# Fitting a minibinder to a charged and greasy face of aldolase

How do you cover a greasy patch that is surrounded by charges? That is the problem at this site on aldolase from Magnetospirillum. Phenylalanines and aliphatic side chains lie among arginines and acids, mostly on helices, and burying a charge without a partner is costly. Every structure and outcome we discuss is a model's prediction, with no assay behind it.

Here is the target: MDGPATRHDAKFSHDQDRAFRARIRAVRALGQWAAGRLGLAGAEAESYARSLVETDFELPGDDDVIARLMADLPAGSVGAEEIRLKLLSLIAEEEAGS

And here is our starting minibinder, 79 residues long: MSEKEREEEEFREYAIMFLKSQIRAVKRAKKEGKYSKRLKREIRLFRRYAKFFLYKYKDNEDFEEVRELAKELLDLLDQ

This is the structural model for those sequences.
């Protein structure tokens, strides 16, 4: 099926851009949250959040981001499901408030 | 610089990061000699993002690197 090759391509592309930007902001926010738990602040926290966005870009989906945070955060301090729910909440906030 | 201009500059850097990451992923798959079915499906989305960046920023001098990377990604996907 061809779907997005129709005259609605511009609207679809606009929605895709908005979703892309919202996800970036959400993953940055997740990275800032994780950086706080790691004791990072200022430029170090910003660098961590940026690197988490880069992790998110490597493959579609949430698994790589969750795996990285599980590896970086102190063992037993948070669970993978907690991180997944936090990310979903942040995405919803960025899509609603942006 | 306005807040809107600063936000667009930050987005430009993330667009560059995104495109470079996808280029690395495609180059890795080509070096290994195969694309999985999952990667082939997700590459369709990569193609759409690259075409979108070329369209949206076709006349924007500040996004020349974004356009160049988008073209590189599309060329890789067509090989």
């Amino acid at each position: 099926m061809d779907g997005p090759a129709t005259r609605h391509d511009a609207k679809f592309s606009h929605d895709q851009d908005r979703a892309f930007r919202a996800r970036i902001r959400a993953v940055r926010a997740l990275g800032q949250w994780a950086a706080g738990r790691l004791g990072l602040a200022g430029a170090e926290a910003e660098s961590y959040a940026r690197s988490l966005v880069e992790t998110d870009f490597e493959l579609p989906g949430d698994d790589d981001v969750i795996a990285r945070l599980m590896a970086d955060l102190p063992a037993g301090s948070v669970g993978a499901e907690e991180i997944r729910l936090k990310l979903l909440s942040l995405i919803a906030e960025e899509e609603a408030g942006s | 610089m306005s807040e809107k201009e600063r936000e667009e500059e930050e987005f430009r850097e993330y667009a560059i990061m995104f495109l470079k990451s996808q280029i690395r992923a495609v180059k890795r798959a080509k070096k290994e000699g195969k694309y999985s079915k999952r990667l082939k499906r997700e590459i369709r989305l990569f193609r759409r993002y690259a075409k979108f960046f070329l369209y949206k920023y076709k006349d924007n001098e500040d996004f020349e690197e974004v356009r160049e990377l988008a073209k590189e990604l599309l060329d890789l996907l067509d090989q």

The binder meets the target with two helices. In each round, a script mutates the running best, and we compare the variant with that parent. Mutations always belong to the binder.

## Round 1: Tyr14→Arg and Arg24→Tyr

Predicted binding is sharply reduced, and the model cannot place the variant reliably. In the parent, Tyr14 on the first helix lies against target Ile24, Arg28 and Val53 and hydrogen-bonds to that arginine, while Arg24 pairs with target Glu54. The swap plausibly sets one positive charge beside another and removes a salt bridge. We keep the starting design.

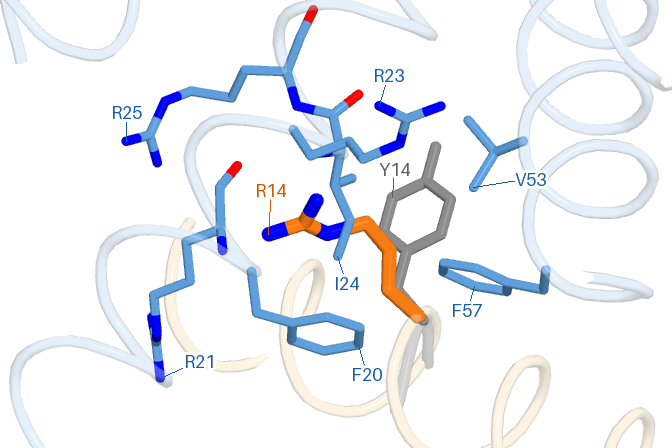
Tyr14→Arg, overlaid on the earlier pose near target Ile24, Val53 and Phe57, with the old side chain gray, the new one orange and target residues blue. Only one of the repeated predictions is pictured each time, with dashes for its possible hydrogen bonds; the description keeps to bonds found in a majority of the models.

## Round 2: Glu8→Trp, Phe11→Tyr, Met17→Ile and Arg44→Lys

This set is predicted to be strongly deleterious, leaving no dependable pose. On the parent's first helix, Glu8 pairs with target Arg21, Phe11 covers target Phe20, Arg21 and Ile24, and Met17 reaches toward target Phe57. Arg44, on the second helix, has no stable contact. Tryptophan cannot replace Glu8's charge, and tyrosine adds a hydroxyl to a greasy spot, but we cannot separate the effects.

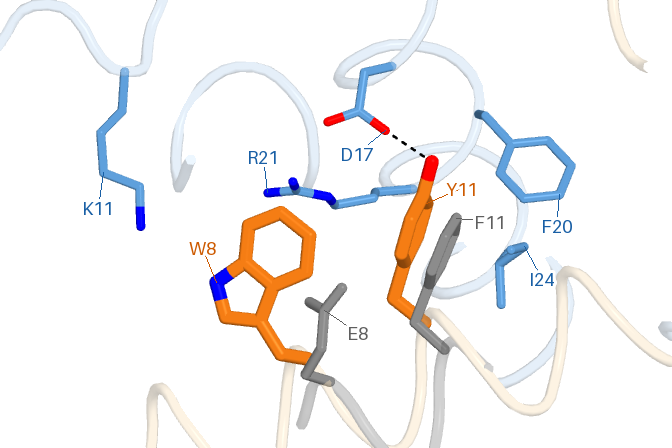
Phe11→Tyr and Glu8→Trp, with target Phe20, Arg21 and Ile24.

## Round 3: Met17→Ile and Lys56→Ile

The modelled interface deteriorates badly. Met17 spans target Arg50, Val53, Glu54 and Phe57; the shorter isoleucine retains only Glu54 and Phe57. On the second helix, Ile56 rests against target Ser13 and His14, giving up lysine's salt bridge to target Asp17. Binder Arg24 also loses target Glu54. Some new contacts form elsewhere, but they apparently do not repay the lost ion pairs.

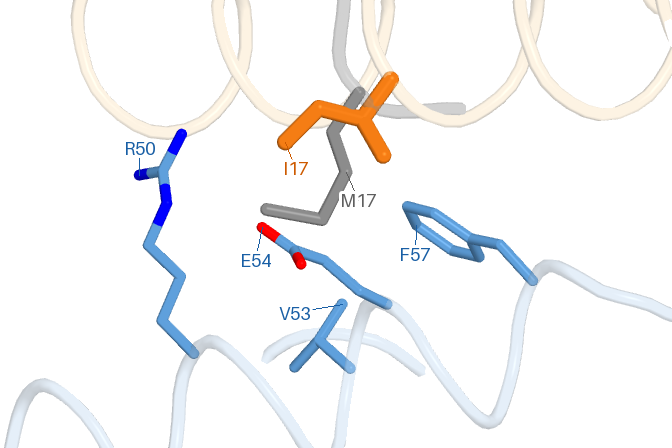
Met17→Ile, with target Arg50, Val53, Glu54 and Phe57.

## Round 4: Phe18→Tyr and Gln22→Lys

With this pair, predicted binding is improved. Both first-helix positions keep their jobs: the ring at 18 touches target Phe20 and Phe57, and Lys22 hydrogen-bonds to the backbone of that Phe57. What is new is target Glu58, which gains a hydrogen bond from binder Ser21 and a salt bridge from binder Arg24. Extra positive charge may suit this acidic edge, though neither mutation is tested alone. Both enter the running best.

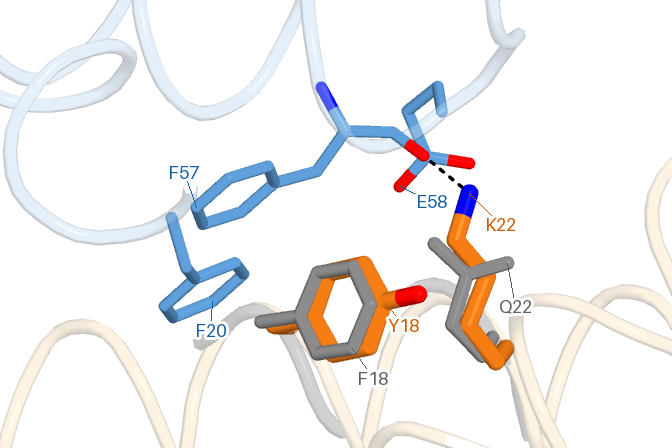
Phe18→Tyr and Gln22→Lys, with target Phe20, Phe57 and Glu58.

## Round 5: Phe11→Lys and Glu42→Asp

Here the model predicts a large reduction in binding and offers no trustworthy arrangement. Lysine replaces the ring that covers target Phe20 and Ile24, probably bringing a positive charge up against target Arg21. Shortening Glu42 on the second helix could also cost its contact with target Pro60. Neither mutation is kept.

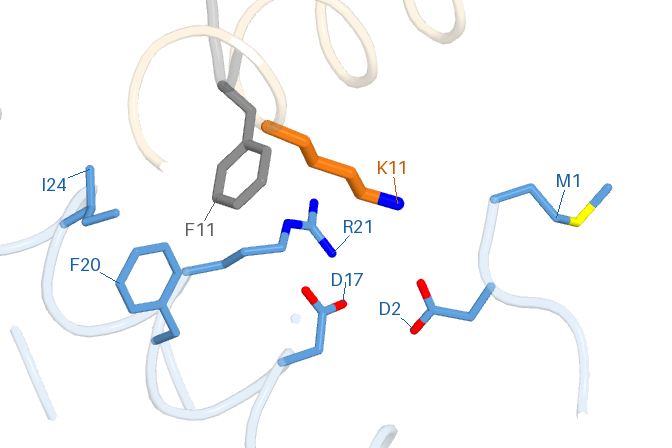
Phe11→Lys, with target Phe20, Arg21 and Ile24.

## Round 6: Tyr14→Glu and Tyr49→Leu

These two are predicted to be highly deleterious. Glu14 does form a salt bridge with target Arg28 and still touches target Ile24, but it loses the ring's contacts with target Val53 and Phe57. Leu49, on the second helix, keeps target Phe20 and drops Gln16. Binder Met17 and Arg24 lose contacts too. My reading is that a matching charge cannot replace tyrosine's broad surface.

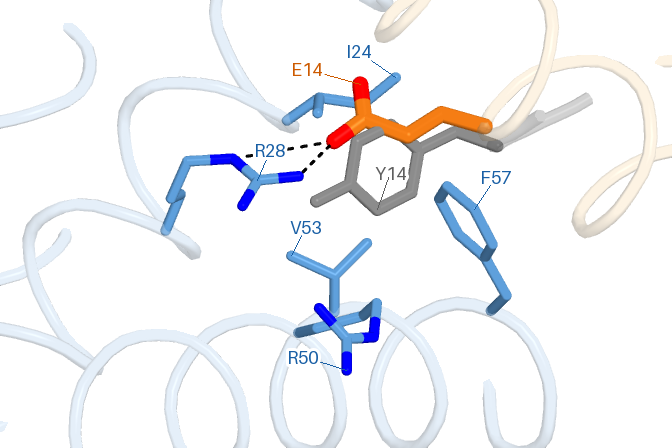
Tyr14→Glu, with target Ile24, Arg28, Val53 and Phe57.

## Round 7: Glu8→Trp and Lys56→Gln

The modelled interface deteriorates severely, with no credible pose to inspect. In the running best, Glu8 pairs with target Arg21 and Lys56 with target Asp17. Glutamine would relieve the like-charge encounter between Lys56 and target Arg21, but neither replacement can make a salt bridge. Losing both pairs is a likely explanation.

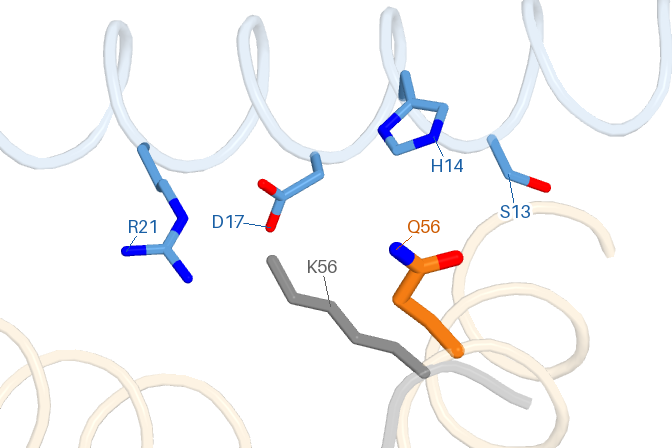
Lys56→Gln, with target Ser13, His14, Asp17 and Arg21.

## Round 8: Phe11→Trp, Arg48→Ile, Tyr49→Phe and Lys56→Arg

Predicted binding is greatly reduced. Ile48 and Phe49 preserve their predecessors' contacts, but the bulkier Trp11 trades target Phe20 for Arg25. Arg56 loses the bridge to target Asp17 while staying near the positive target Arg21, so keeping the charge does not guarantee keeping the partner. Binder Tyr14 also loses its hydrogen bond to target Arg28, and binder Arg24 its bridge to target Glu54. A new pair between binder Glu7 and target Arg25 seems insufficient compensation.

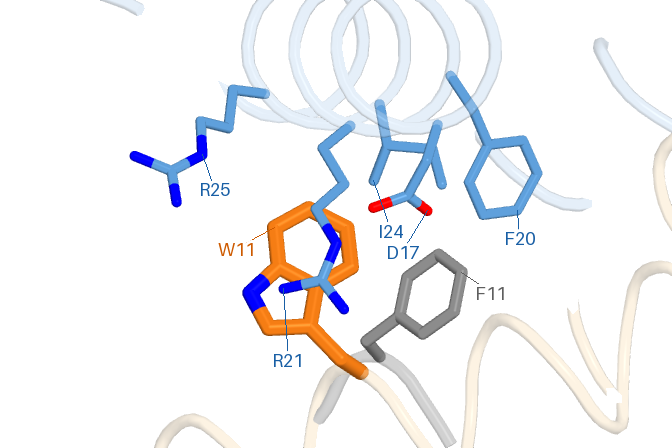
Phe11→Trp, with target Phe20, Arg21, Ile24 and Arg25.

## Round 9: Leu45→Glu and Arg48→Ser

This second-helix pair is predicted to be beneficial. Position 45 has no lasting target contact before or after. Arg48 lay against target Phe12, whereas Ser48 only grazes target Gln16, and binder Ser21 loses its hydrogen bond to target Glu58. The contacts do not explain the gain. We carry both mutations forward.

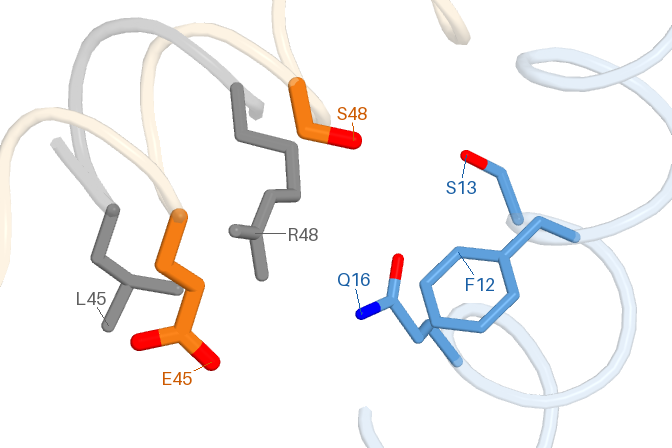
Arg48→Ser and Leu45→Glu, with target Phe12, Ser13 and Gln16.

## Round 10: Glu13→Gln, Tyr18→Leu, Phe52→Leu and Lys56→Leu

The modelled interface deteriorates markedly. Gln13 loses a faint contact with target Arg50. Leu18 still touches both target Phe20 and Phe57, though with a smaller side chain, and Leu52 exchanges target His14 for Gln16. Leu56 sits against target Asp17 without neutralizing it, which may be costly. Binder Phe11 also slips off target Phe20, and binder Arg38 loses a bridge to target Asp64.

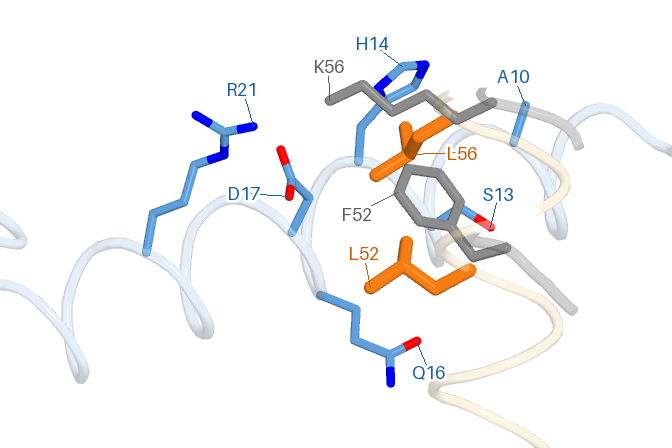
Phe52→Leu and Lys56→Leu, with target Ser13, His14, Gln16 and Asp17.

## Round 11: Glu8→Trp, Glu13→Asp, Lys22→Leu and Arg24→Met

Together these are predicted to be very deleterious, and the pose becomes uncertain. Glu13 only brushes target Arg50 in the parent, but the others have clear polar roles: Glu8 pairs with target Arg21, Lys22 bonds to the backbone of target Phe57, and Arg24 bridges target Glu54 and Glu58. Their hydrophobic replacements cannot reproduce those bonds, which probably accounts for the loss.

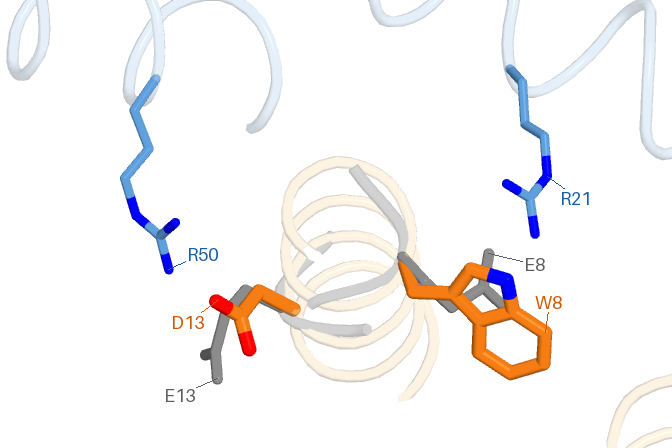
Glu8→Trp and Glu13→Asp, overlaid on the earlier pose with target Arg21 and Arg50.

## Round 12: Tyr49→Met and Phe52→Met

The modelled interface improves with the two methionines. Met49 keeps tyrosine's contacts with target Gln16 and Phe20. Met52 retains target Ser13 and Asp17 and moves from His14 to Gln16. Nearby, binder Tyr55 now meets target Ser13, and Lys56 settles against target Asp17, away from target Arg21. Flexible side chains may let the second helix sit more comfortably, and both join the running best.

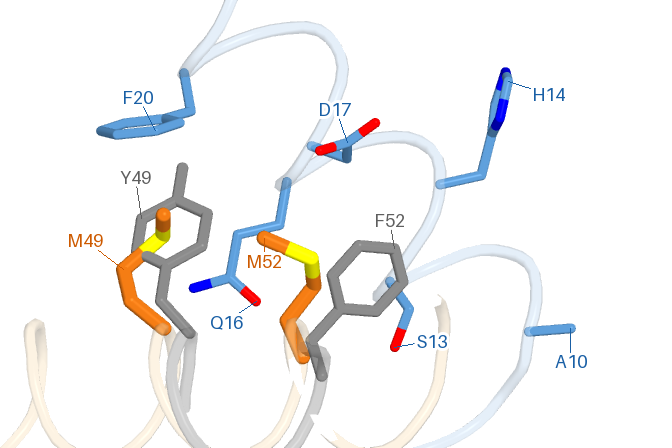
Phe52→Met and Tyr49→Met, with target Ser13, Gln16, Asp17 and Phe20.

## Round 13: Met17→Ile, Tyr18→Trp, Glu42→His and Met49→Leu

Predicted binding is essentially unchanged. Ile17 touches only target Phe57, and Leu49 loses target Gln16, while Trp18 keeps both target phenylalanines and His42 keeps target Pro60. Binder Lys22 gains a backbone hydrogen bond to target Glu58, as Ser21 and Arg24 each lose a polar contact. The larger ring may offset lost packing. Notice that Ile17 and Leu49 are tolerated here, so we cannot simply blame them for earlier losses. The running best stays.

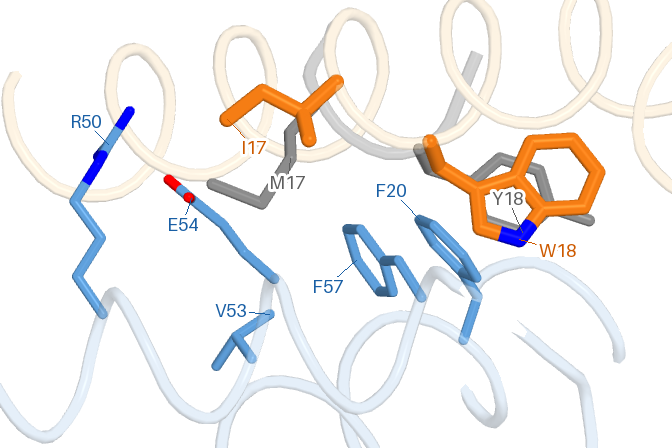
Met17→Ile and Tyr18→Trp, with target Phe20, Val53, Glu54 and Phe57.

## Round 14: Tyr14→His and Tyr18→Arg

Predicted binding is drastically reduced, and no convincing pose emerges. These tyrosines cover the greasy center, one over target Ile24 and Val53, the other against target Phe20 and Phe57. Histidine is smaller and more polar, and arginine brings a charge, so both probably suit this surface poorly.

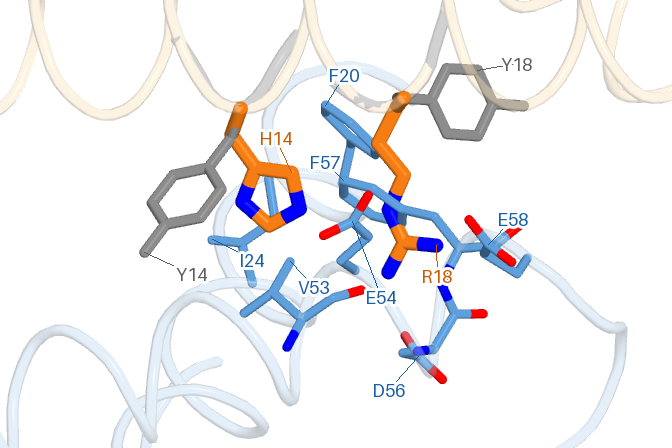
Tyr14→His and Tyr18→Arg, overlaid on the earlier pose with target Phe20, Ile24, Val53 and Phe57.

## Round 15: Glu10→Asp and Arg38→Gln

This pair is predicted to be roughly neutral. On the first helix, Glu10 pairs with target Arg28 but also lies near the like-charged target Glu46; Asp10 hardly reaches the arginine. On the second, Gln38 touches target Pro60 just as Arg38 did. Binder Glu13 loses a bridge to target Arg50. These ion pairs appear dispensable, and we stay with the running best.

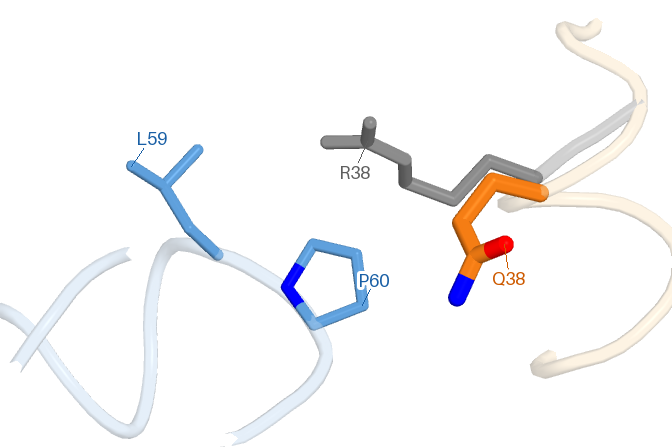
Arg38→Gln, with target Leu59 and Pro60.

## Round 16: Glu10→Met, Ala25→Asn, Lys58→Arg and Phe63→Trp

The combination is predicted to be beneficial. Met10 lies along target Arg28, giving up the salt bridge but also the like-charge encounter with target Glu46. Asn25 just reaches target Glu58. In the binder's loop, Arg58 makes no consistent contact, and Trp63 skims target Arg21. Binder Glu7 and Phe11 both gain target Arg25, although Phe11 leaves target Phe20. Less repulsion may help, but no single mutation earns the credit. All four are carried forward.

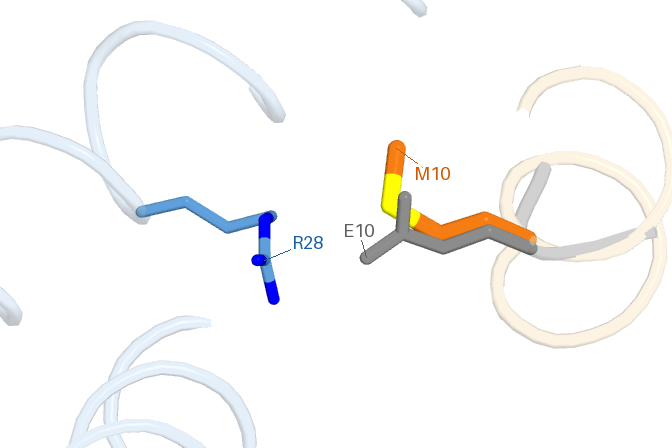
Glu10→Met, with target Arg28.

## Round 17: Tyr18→Phe, Lys22→Tyr, Tyr55→Trp and Tyr57→Arg

The modelled interface deteriorates steeply. Phe18 keeps its aromatic partners, but Tyr22 loses the backbone hydrogen bond to target Phe57, and Trp55 leaves target Ala10 and Ser13. Binder Tyr57 had hydrogen-bonded to both target Asp17 and Arg21. Arginine pairs with the acid but sits close to that positive neighbor, so a neutral hydroxyl may serve these opposite charges better. We keep none of these mutations.

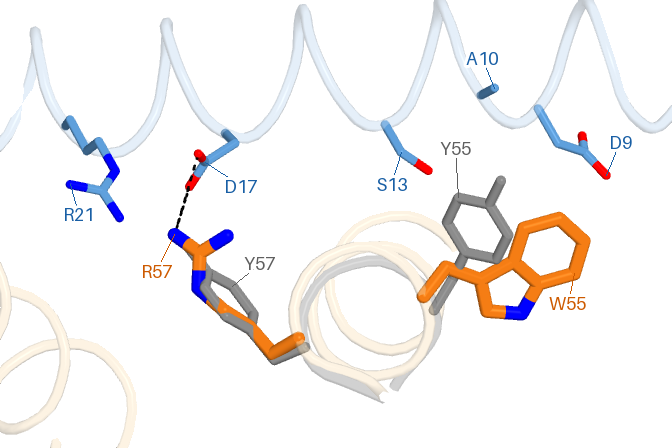
Tyr55→Trp and Tyr57→Arg, with target Ala10, Ser13, Asp17 and Arg21.

## What this target asks of a binder

The best design is the one from round 16, carrying the mutations of rounds 4, 9, 12 and 16. Its predicted binding is greatly improved over the start, and its interface is modelled with confidence.

Its sequence is: MSEKEREEEMFREYAIMYLKSKIRNVKRAKKEGKYSKRLKREIREFRSMAKMFLYKYRDNEDWEEVRELAKELLDLLDQ

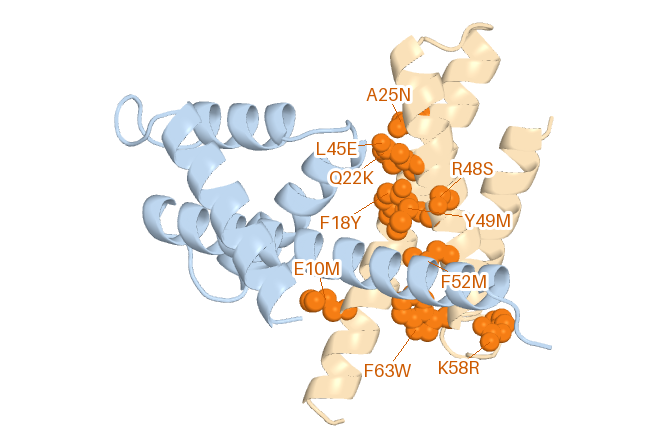
The final complex, with the target pale blue, the binder pale orange and side chains that differ from the start as orange spheres.

Because mutations always came in groups, these lessons are inferences. On the binder's first helix, the predictions favor an aromatic center: Phe11 over target Ile24, Tyr14 across target Ile24, Val53 and Arg28, and tyrosine, or possibly tryptophan, at 18 against target Phe20 and Phe57. Methionine at 10 and 17 extends that cover. On the second helix, they favor flexible methionines at 49 and 52, with Phe53 against target Phe20.

Around that center, they favor specific polar partners: binder Glu8 for target Arg21, Lys22 for the backbone of target Phe57, Arg24 for target Glu54 or Glu58, Lys56 for target Asp17, and Tyr57 for both target Asp17 and Arg21. Binder positions 10, 38 and 48 look more forgiving.

The predictions argue against putting charges at binder positions 11, 14 or 18, replacing those polar partners with hydrophobic side chains, or pushing positive charge toward target Arg21 and Arg28. Above all, they favor keeping the greasy patch covered, even when giving up a ring would buy a new salt bridge.